# Substitutions in a nanobody against dihydroneopterin aldolase

The target is dihydroneopterin aldolase from Alphaproteobacteria, and the binder is a nanobody.

Target sequence: MRLDNVIENALASASGEDVFIYRLEGVKLDVEIGIHDYERGVKQRVLIDVITLVSKQWCGSDDIGTVVDYDYILHGIKALETRQFDLQETLCGTVLDIALEPAVVSAAQVTTRKVDAYADAAAVGLTRFRRKV

Starting nanobody sequence: QVQLQESGGGLVQPGGSLRLSCAASGLISGFYFMSWYRQAPGKERELVATTSNGGEYIQYADSVKGRFTISRDNAKNTVSLQMNSLKPEDTAVYYCNLFLVGRSGVADYWGQGTQVTVSS

Predicted starting complex, target first:
């Protein structure tokens, strides 16, 4: 899937300062997802990519408090394993909520991919993008 | 440390309605779920409904879908459960839960519970 314009479009509104794009790619989540009876009580593998846009951020200090906490994002995604989702849209949106929670993150893009949904397809995926207002 | 205060339980006839409320106080920073669980005598505690503070996630137990509605007031850190078409099998102690995803780990917070009794 090619959505390389989404982050570029978000960057077009930047004020000319340095912007940082952080990528957390291929997060493996085993989660109960789907509406069919055969999907209830069975975890399915979902791969998750998160891209965050951070502006007016890092002060040049080597200090964890001055940068994006992608440990928090990963930790939040993994915490979803105990939940049940009907729709990939809701899972994707929940990950967006997590990614956008830190104050320094101004926009995020999340891709979810169900990798075991079809024998004849590598994945069924969804990409969502959101900018804070 | 987060504190939860439930209210709204009581006795109601079958087919009636109740609205439960749970207010969270204390410093709450991060992503979290707020949920209602219930426990009937002799049974295990079960999830009834849950929502996230971002609003994207809402889930209901199958036994309450279409009858119960969970809602949030983010300004007050309050979650409510509107319970309609109540049945005797809904009789239970209802507990509010806040599951916080924090920087250094996860934490569960529980209220003390409020009794809901559906009886004629």
């Amino acid at each position: 899937m090619r959505l390389d314009n989404v982050i570029e479009n978000a960057l077009a509104s930047a004020s000319g300062e340095d912007v940082f794009i952080y990528r957390l790619e291929g997060v493996k989540l085993d989660v109960e997802i789907g509406i069919h009876d055969y999907e209830r009580g069975v975890k399915q593998r979902v791969l998750i990519d998160v891209i965050t846009l951070v502006s007016k951020q890092w002060c040049g200090s080597d200090d964890i408090g001055t940068v994006v906490d992608y440990d928090y994002i990963l930790h939040g995604i993994k915490a979803l394993e105990t939940r049940q989702f009907d729709l990939q849209e809701t899972l994707c949106g929940t990950v967006l909520d997590i990614a956008l929670e830190p104050a320094v993150v101004s926009a995020a893009q999340v891709t979810t991919r169900k990798v075991d949904a079809y024998a004849d397809a590598a994945a069924v995926g969804l990409t969502r993008f959101r900018r804070k207002v | 440390q987060v504190q939860l205060q439930e209210s709204g339980g009581g006795l109601v006839q079958p087919g009636g309605s109740l609205r439960l409320s749970c207010a969270a106080s204390g410093l709450i920073s991060g992503f979290y779920f707020m949920s209602w669980y219930r426990q009937a005598p002799g049974k295990e505690r079960e999830l009834v409904a849950t929502t996230s503070n971002g609003g994207e996630y809402i889930q209901y137990a199958d036994s309450v879908k279409g009858r119960f509605t969970i809602s949030r007031d983010n300004a007050k850190n309050t979650v409510s459960l509107q319970m309609n078409s109540l049945k005797p099998e809904d009789t239970a102690v209802y507990y509010c839960n806040l599951f916080l995803v924090g920087r250094s780990g996860v934490a569960d917070y529980w209220g003390q519970g409020t009794q809901v009794t559906v009886s004629s």

Both the structures and the outcomes below are computed, not measured: a model predicts each interface and scores it to estimate how binding changes. Residues are numbered sequentially along each chain.

## Round 1: positions 30, 33 and 103

The first round makes three substitutions in the starting nanobody: G to Y at position 30 and F to D at position 33, both in CDR1, and R to Q at position 103 in CDR3. The variant comes out far behind in the prediction, so the parent sequence stays as it is. In the parent, the backbone of G30 hydrogen-bonds to the target's E101, F33 rests against the target's L80 and R83, and R103 forms a salt bridge with the target's D69. The model finds no reliable placement for the variant, so its new contacts cannot be read. One likely factor is that D33 lacks the aromatic surface F33 offers L80, though the three changes are not separated.

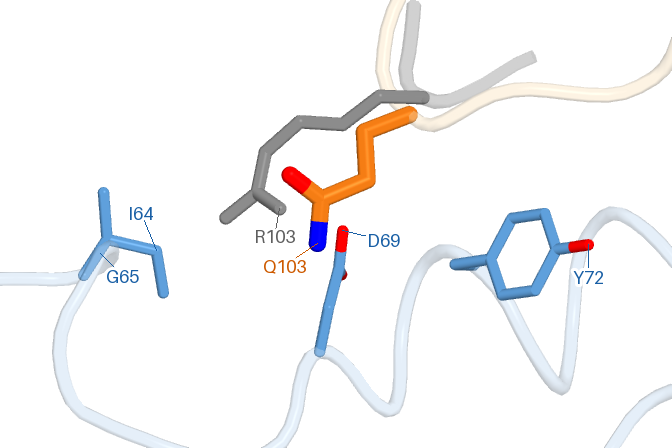
R to Q at position 103, laid onto the earlier design's pose, near target residues D69 and Y72; the old side chain is gray, the new one orange and the target blue. Here and below, any dashes link polar atoms that lie close in one sampled model; the text follows the consensus of the predictions, so the two can differ.

## Round 2: positions 54 and 59

Two CDR2 substitutions follow, G to N at position 54 and Q to L at position 59. The pair comes out behind in the prediction, and the parent sequence is kept. G54 only grazes the target's D97, a helix residue. Q59 does more: its side chain hydrogen-bonds to the backbone of the target's Q84, in a loop, and lies against that residue. The variant's pose is uncertain, but leucine has no polar group with which to replace that hydrogen bond, which may account for some of the loss.

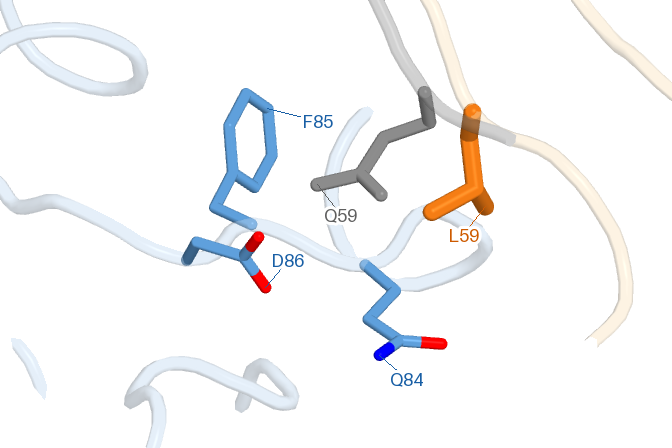
Q to L at position 59, with target residues Q84, F85 and D86.

## Round 3: positions 31, 56 and 102

This round changes one residue in each CDR: F to D at position 31, E to Y at position 56 and G to L at position 102. In the prediction it comes out far behind, and the parent sequence is unchanged. F31 lies against the target's T94, D97 and I98 on a helix, while its backbone hydrogen-bonds to Y72. E56 pairs with the target's R128 and R130 but also sits near D97, which carries the same negative charge. G102 makes only slight contact with Y72 and H75. No dependable pose emerges for the variant. A plausible reason for the drop is that D31 puts a negative charge near D97 where an apolar ring had been.

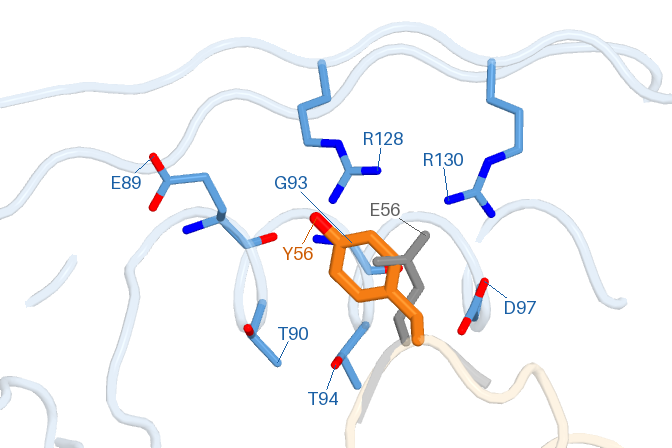
E to Y at position 56, laid onto the earlier design's pose, near target residues D97, R128 and R130.

## Round 4: positions 54 and 103

Here G becomes S at position 54 and R becomes M at position 103. The result is about level with the parent sequence in the prediction, and the parent is retained. This time the pose is readable. S54 gains a hydrogen bond to the target's D97. M103 gives up the salt bridge to D69 and lies against Y72 instead. Elsewhere, the backbone hydrogen bond from F31 to Y72 disappears, as does the contact between E56 and D97. Gains and losses may roughly offset each other, and the salt bridge from R103 does not look indispensable in this setting.

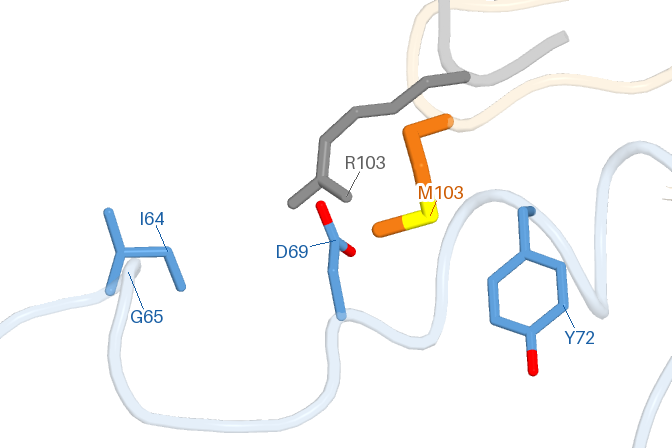
R to M at position 103, with target residues D69 and Y72.

## Round 5: positions 33, 57 and 105

The substitutions are F to E at position 33, Y to F at position 57 and G to L at position 105. Together they come out far behind in the prediction, leaving the parent sequence in place. Y57, in CDR2, packs against the target loop at R83, Q84 and F85, and its side chain hydrogen-bonds to the backbone of Q84. F33 covers L80 and R83, while G105 in CDR3 lightly touches H75. The new contacts are unresolved. Phenylalanine keeps the ring of Y57 but lacks the hydroxyl, so losing that hydrogen bond may contribute; the other two changes could matter as much.

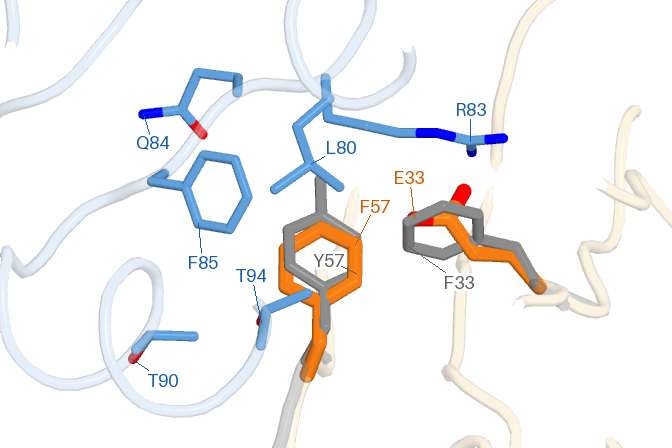
Y to F at position 57 and F to E at position 33, laid onto the earlier design's pose, near target residues L80, R83, Q84 and F85.

## Round 6: positions 35, 54 and 57

S to T at position 35, G to V at position 54 and Y to T at position 57 are tried together. This variant too falls far behind the parent sequence in the prediction and is not carried forward. S35 and G54 make only marginal contacts, with the target's R83 and D97 respectively, whereas Y57 holds the R83 to F85 loop. The model cannot place the variant with confidence. Threonine has no aromatic ring to cover that loop, which is a reasonable though unisolated explanation.

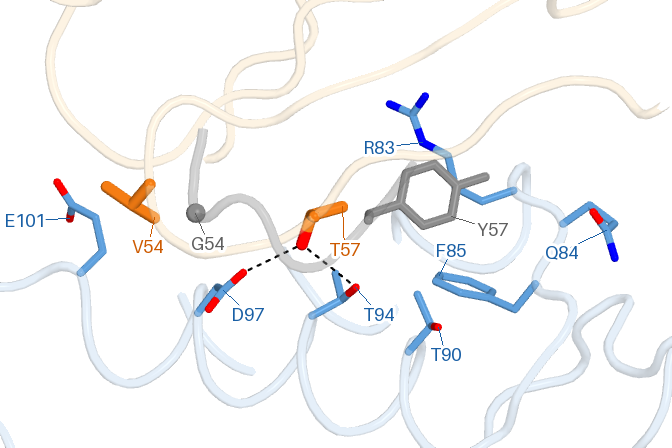
Y to T at position 57 and G to V at position 54, with target residues R83, Q84, F85 and D97.

## Round 7: positions 29, 31 and 57

S to R at position 29 and F to M at position 31 alter CDR1, while Y to T at position 57 appears again in CDR2. The prediction puts the combination far behind, and the parent sequence stands. S29 brushes the target's E101, so an arginine there might have been expected to find an opposite charge. F31 and Y57, however, both supply aromatic surface, to the T94 to I98 helix and the R83 to F85 loop. With no trustworthy pose, the likeliest reading is that losing both rings outweighs any gain at position 29.

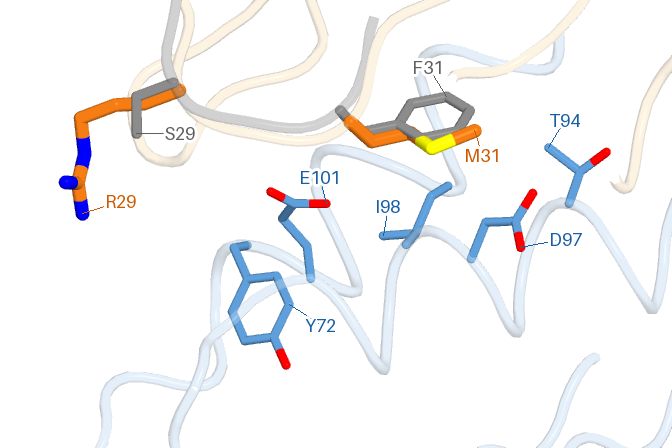
F to M at position 31 and S to R at position 29, with target residues Y72, D97, I98 and E101.

## Round 8: positions 31, 57 and 103

This round combines F to K at position 31, Y to D at position 57 and R to S at position 103. It comes out far behind in the prediction, so nothing changes in the parent sequence. Three established contacts are at stake: F31 against the target's T94, D97 and I98, Y57 against the R83 to F85 loop, and the salt bridge from R103 to D69. What replaces them cannot be determined. Lysine at 31 could in principle attract D97, yet swapping two aromatic residues for charged ones probably costs apolar contact that charge does not repay.

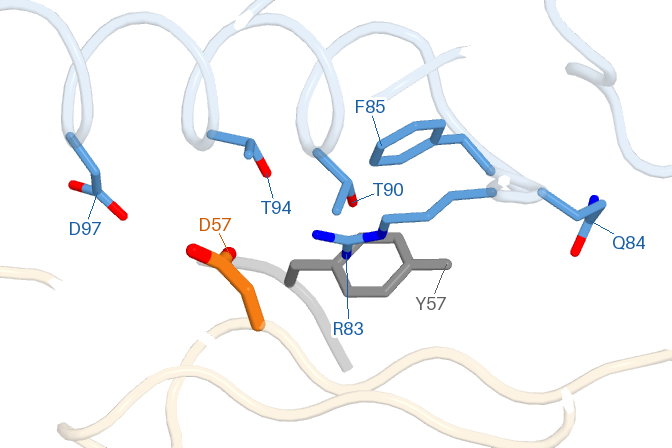
Y to D at position 57, with target residues R83, Q84, F85 and D97.

## Round 9: positions 31, 33 and 57

F to W at position 31 and F to Y at position 33 keep aromatic side chains in CDR1, and Y to T at position 57 comes with them. The variant lands far behind the parent sequence in the prediction, and the parent is kept. F31 sits along the target helix at T94, D97 and I98, F33 meets L80 and R83, and Y57 covers the R83 to F85 loop. The pose is again unsettled. Since both CDR1 changes preserve aromaticity, the missing ring at position 57 is a natural suspect, but the larger tryptophan or the added hydroxyl at 33 may also be poorly accommodated.

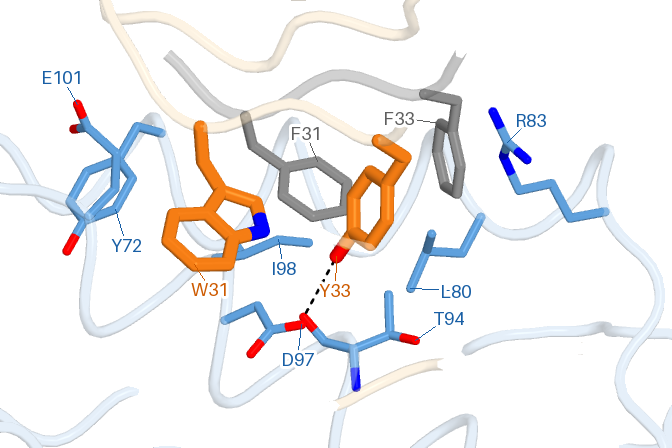
F to W at position 31 and F to Y at position 33, with target residues Y72, L80, R83 and D97.

## Round 10: positions 50, 54 and 56

Three CDR2 substitutions are made at once: T to S at position 50, G to V at position 54 and E to H at position 56. They come out about even with the parent sequence in the prediction, which therefore remains. S50 now hydrogen-bonds to the target's R83, and V54 packs on D97. H56 only skims D97 and no longer pairs with R128 and R130. V101 picks up G76, but F31 loses its backbone hydrogen bond to Y72 and its packing on T94. Relief from the clash of charges between E56 and D97 may help balance the lost salt bridge.

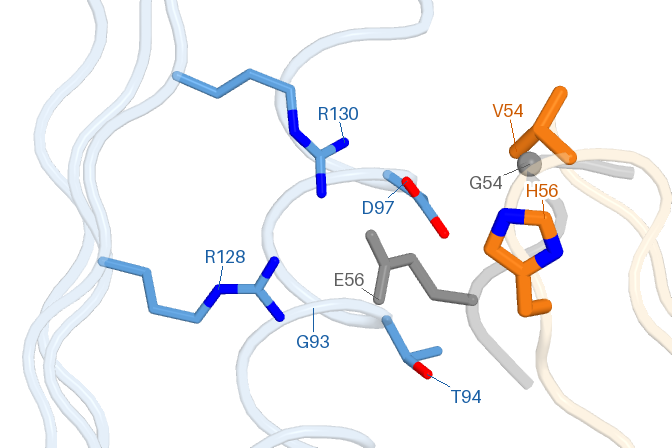
E to H at position 56 and G to V at position 54, with target residues D97, R128 and R130.

## Round 11: positions 56 and 101

E to G at position 56 is joined by V to I at position 101, in CDR3. The pair comes out ahead in the prediction and becomes the new parent sequence. G56 gives up the salt bridge to the target's R128 and R130, along with the nearness to D97, and now hardly contacts T90. I101 reaches further than V101, packing on Y72, G76 and A79. T50 gains a hydrogen bond to R83, and the backbone of G102 gains one to H75. Isoleucine's extra bulk plausibly accounts for the wider CDR3 contact, but the benefit cannot be divided between the two changes.

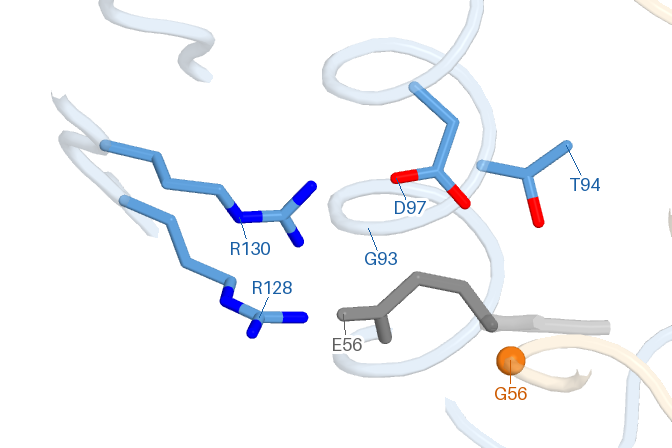
E to G at position 56, with target residues D97, R128 and R130.

## Round 12: positions 32, 99 and 102

Y to N at position 32, F to M at position 99 and G to K at position 102 are added to the parent sequence. The variant comes out ahead in the prediction and is carried forward. N32, like Y32, has no steady contact with the target. M99 touches A79 and R83 only lightly, where F99 had packed on A79. K102 keeps the backbone hydrogen bond to H75. Around them, F31 now reaches E101 but loses its backbone hydrogen bond to Y72; I101 shifts from Y72 and A79 towards H75; and R103 gains a backbone hydrogen bond to H75. These mixed contacts do not clearly explain the gain.

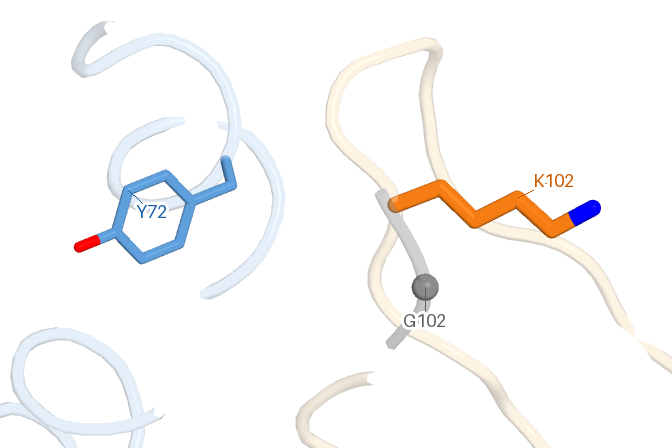
G to K at position 102, with target residue Y72.

## Round 13: positions 31, 57 and 101

The next set is F to D at position 31, Y to R at position 57 and I to L at position 101. It comes out far behind the updated parent sequence in the prediction and is dropped. In that parent, F31 packs along T94, D97, I98 and E101, Y57 holds R83 and F85 while bonding to the backbone of Q84, and I101 sits on H75 and G76. The variant has no well-defined pose. Charge offers a likely reason: D31 would face the acidic D97 and E101, and R57 would approach the basic R83.

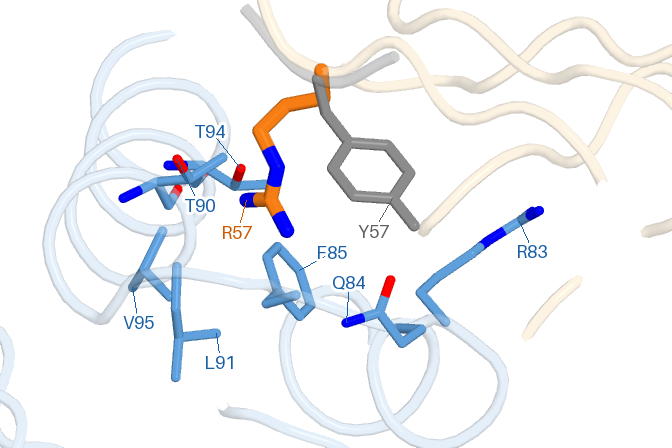
Y to R at position 57, laid onto the earlier design's pose, near target residues R83, Q84, F85 and T90.

## Round 14: positions 50, 103 and 105

T to N at position 50, R to T at position 103 and G to L at position 105 are tested together. In the prediction they come out far behind, and the parent sequence holds. T50 had a hydrogen bond to the target's R83. The side chain of R103 had one to the backbone of V67, and the backbones of R103 and G105 both bonded to H75. None of these can be confirmed in the variant. A bulky leucine beside H75 may disturb this close approach, although the other two substitutions could also be responsible.

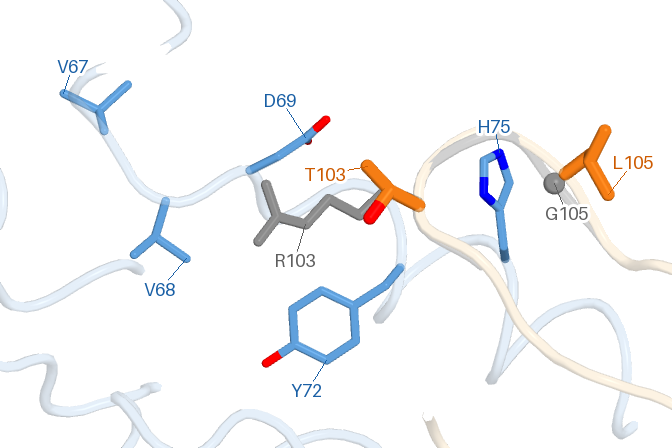
R to T at position 103 and G to L at position 105, with target residues V67, D69, Y72 and H75.

## Round 15: positions 31, 33 and 105

F to W at position 31, F to P at position 33 and G to K at position 105 make up this round. The outcome is far behind the parent sequence in the prediction, so the parent continues unchanged. F31 lines the target helix from T94 to E101, F33 covers L80 and R83, and the backbone of G105 hydrogen-bonds to H75. The model again gives no firm placement. Proline removes the aromatic surface at position 33, a probable but unproven contributor alongside the larger side chains at 31 and 105.

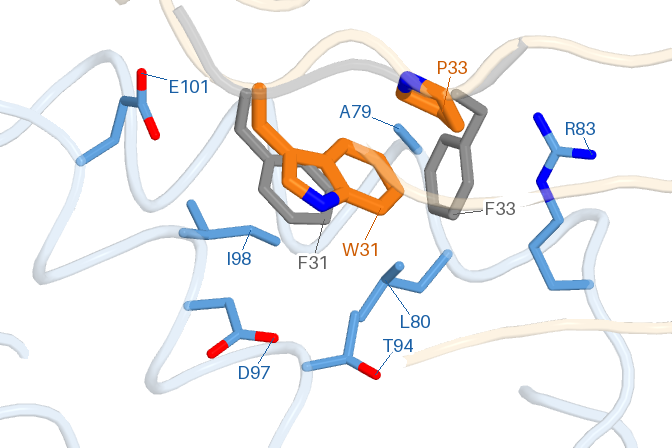
F to W at position 31 and F to P at position 33, laid onto the earlier design's pose, near target residues L80, R83, D97 and E101.

## Round 16: positions 35, 105 and 106

S to D at position 35 in CDR1 accompanies G to D at position 105 and V to T at position 106 in CDR3. The trio comes out ahead in the prediction and replaces the parent sequence. D35 forms a salt bridge with the target's R83, which S35 had only grazed. D105 retains the backbone hydrogen bond to H75, while T106 trades packing on H75 for a faint touch on A79. F31 recovers its backbone hydrogen bond to Y72, Y57 also packs on T90, and D62 pairs with R40. Contacts from I101 and K102 to H75 are lost. The opposite charges of D35 and R83 probably help, but their share is not isolated.

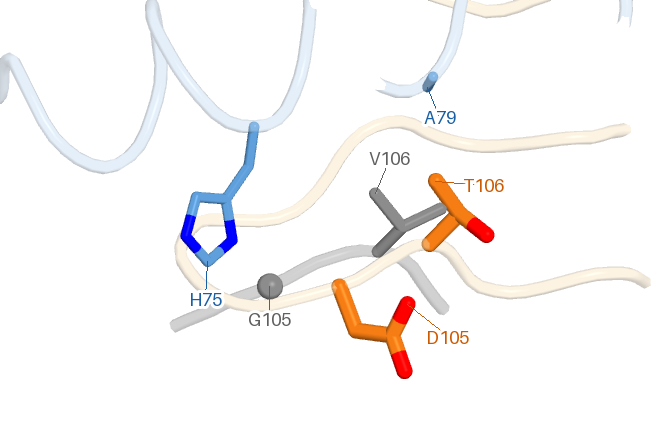
V to T at position 106 and G to D at position 105, with target residues H75 and A79.

## The final design

The round 16 sequence is the best overall, and comes out far ahead of the starting nanobody in the prediction.

Final nanobody sequence: QVQLQESGGGLVQPGGSLRLSCAASGLISGFNFMDWYRQAPGKERELVATTSNGGGYIQYADSVKGRFTISRDNAKNTVSLQMNSLKPEDTAVYYCNLMLIKRSDTADYWGQGTQVTVSS

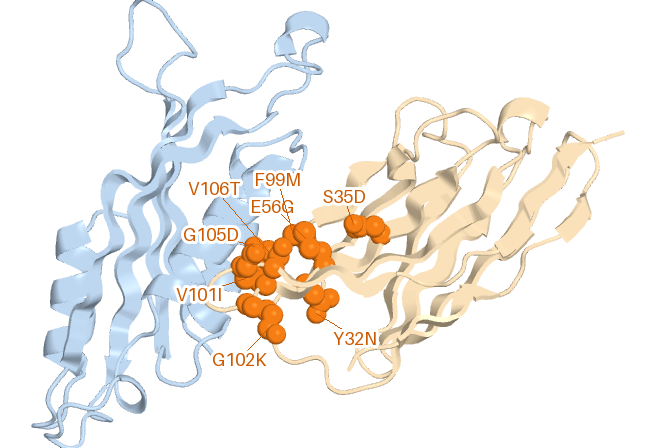
The whole final complex, with the target pale blue, the nanobody pale orange and the side chains that differ from the start shown as orange spheres.

## What this target wants from a binder

The predictions favor aromatic side chains at three positions: F31 along the target helix from T94 to E101, F33 over L80 and R83, and Y57 on the R83 to F85 loop, where its hydroxyl can also serve the backbone of Q84. Every set that altered any of them came out far behind, though always in company, so the cost of each single change is unknown.

Around the basic R83, an acid at position 35 and a small hydroxyl residue at position 50 look suitable. At position 56, near the acidic D97, a negative charge seems unnecessary: histidine held level and glycine was part of a gain. In CDR3, isoleucine at 101 suits the surface around Y72. Arginine at 103 reaches D69 and D71 in the final model; methionine once held level there, while glutamine, serine and threonine appeared only in sets that fell far behind. At 105, next to H75, aspartate is favored within its set, whereas leucine and lysine belonged to failing ones.

The predictions therefore advise keeping the three aromatic anchors, matching acids to R83 and R40, and avoiding added negative charge near D97 and E101 or bulky side chains at position 105.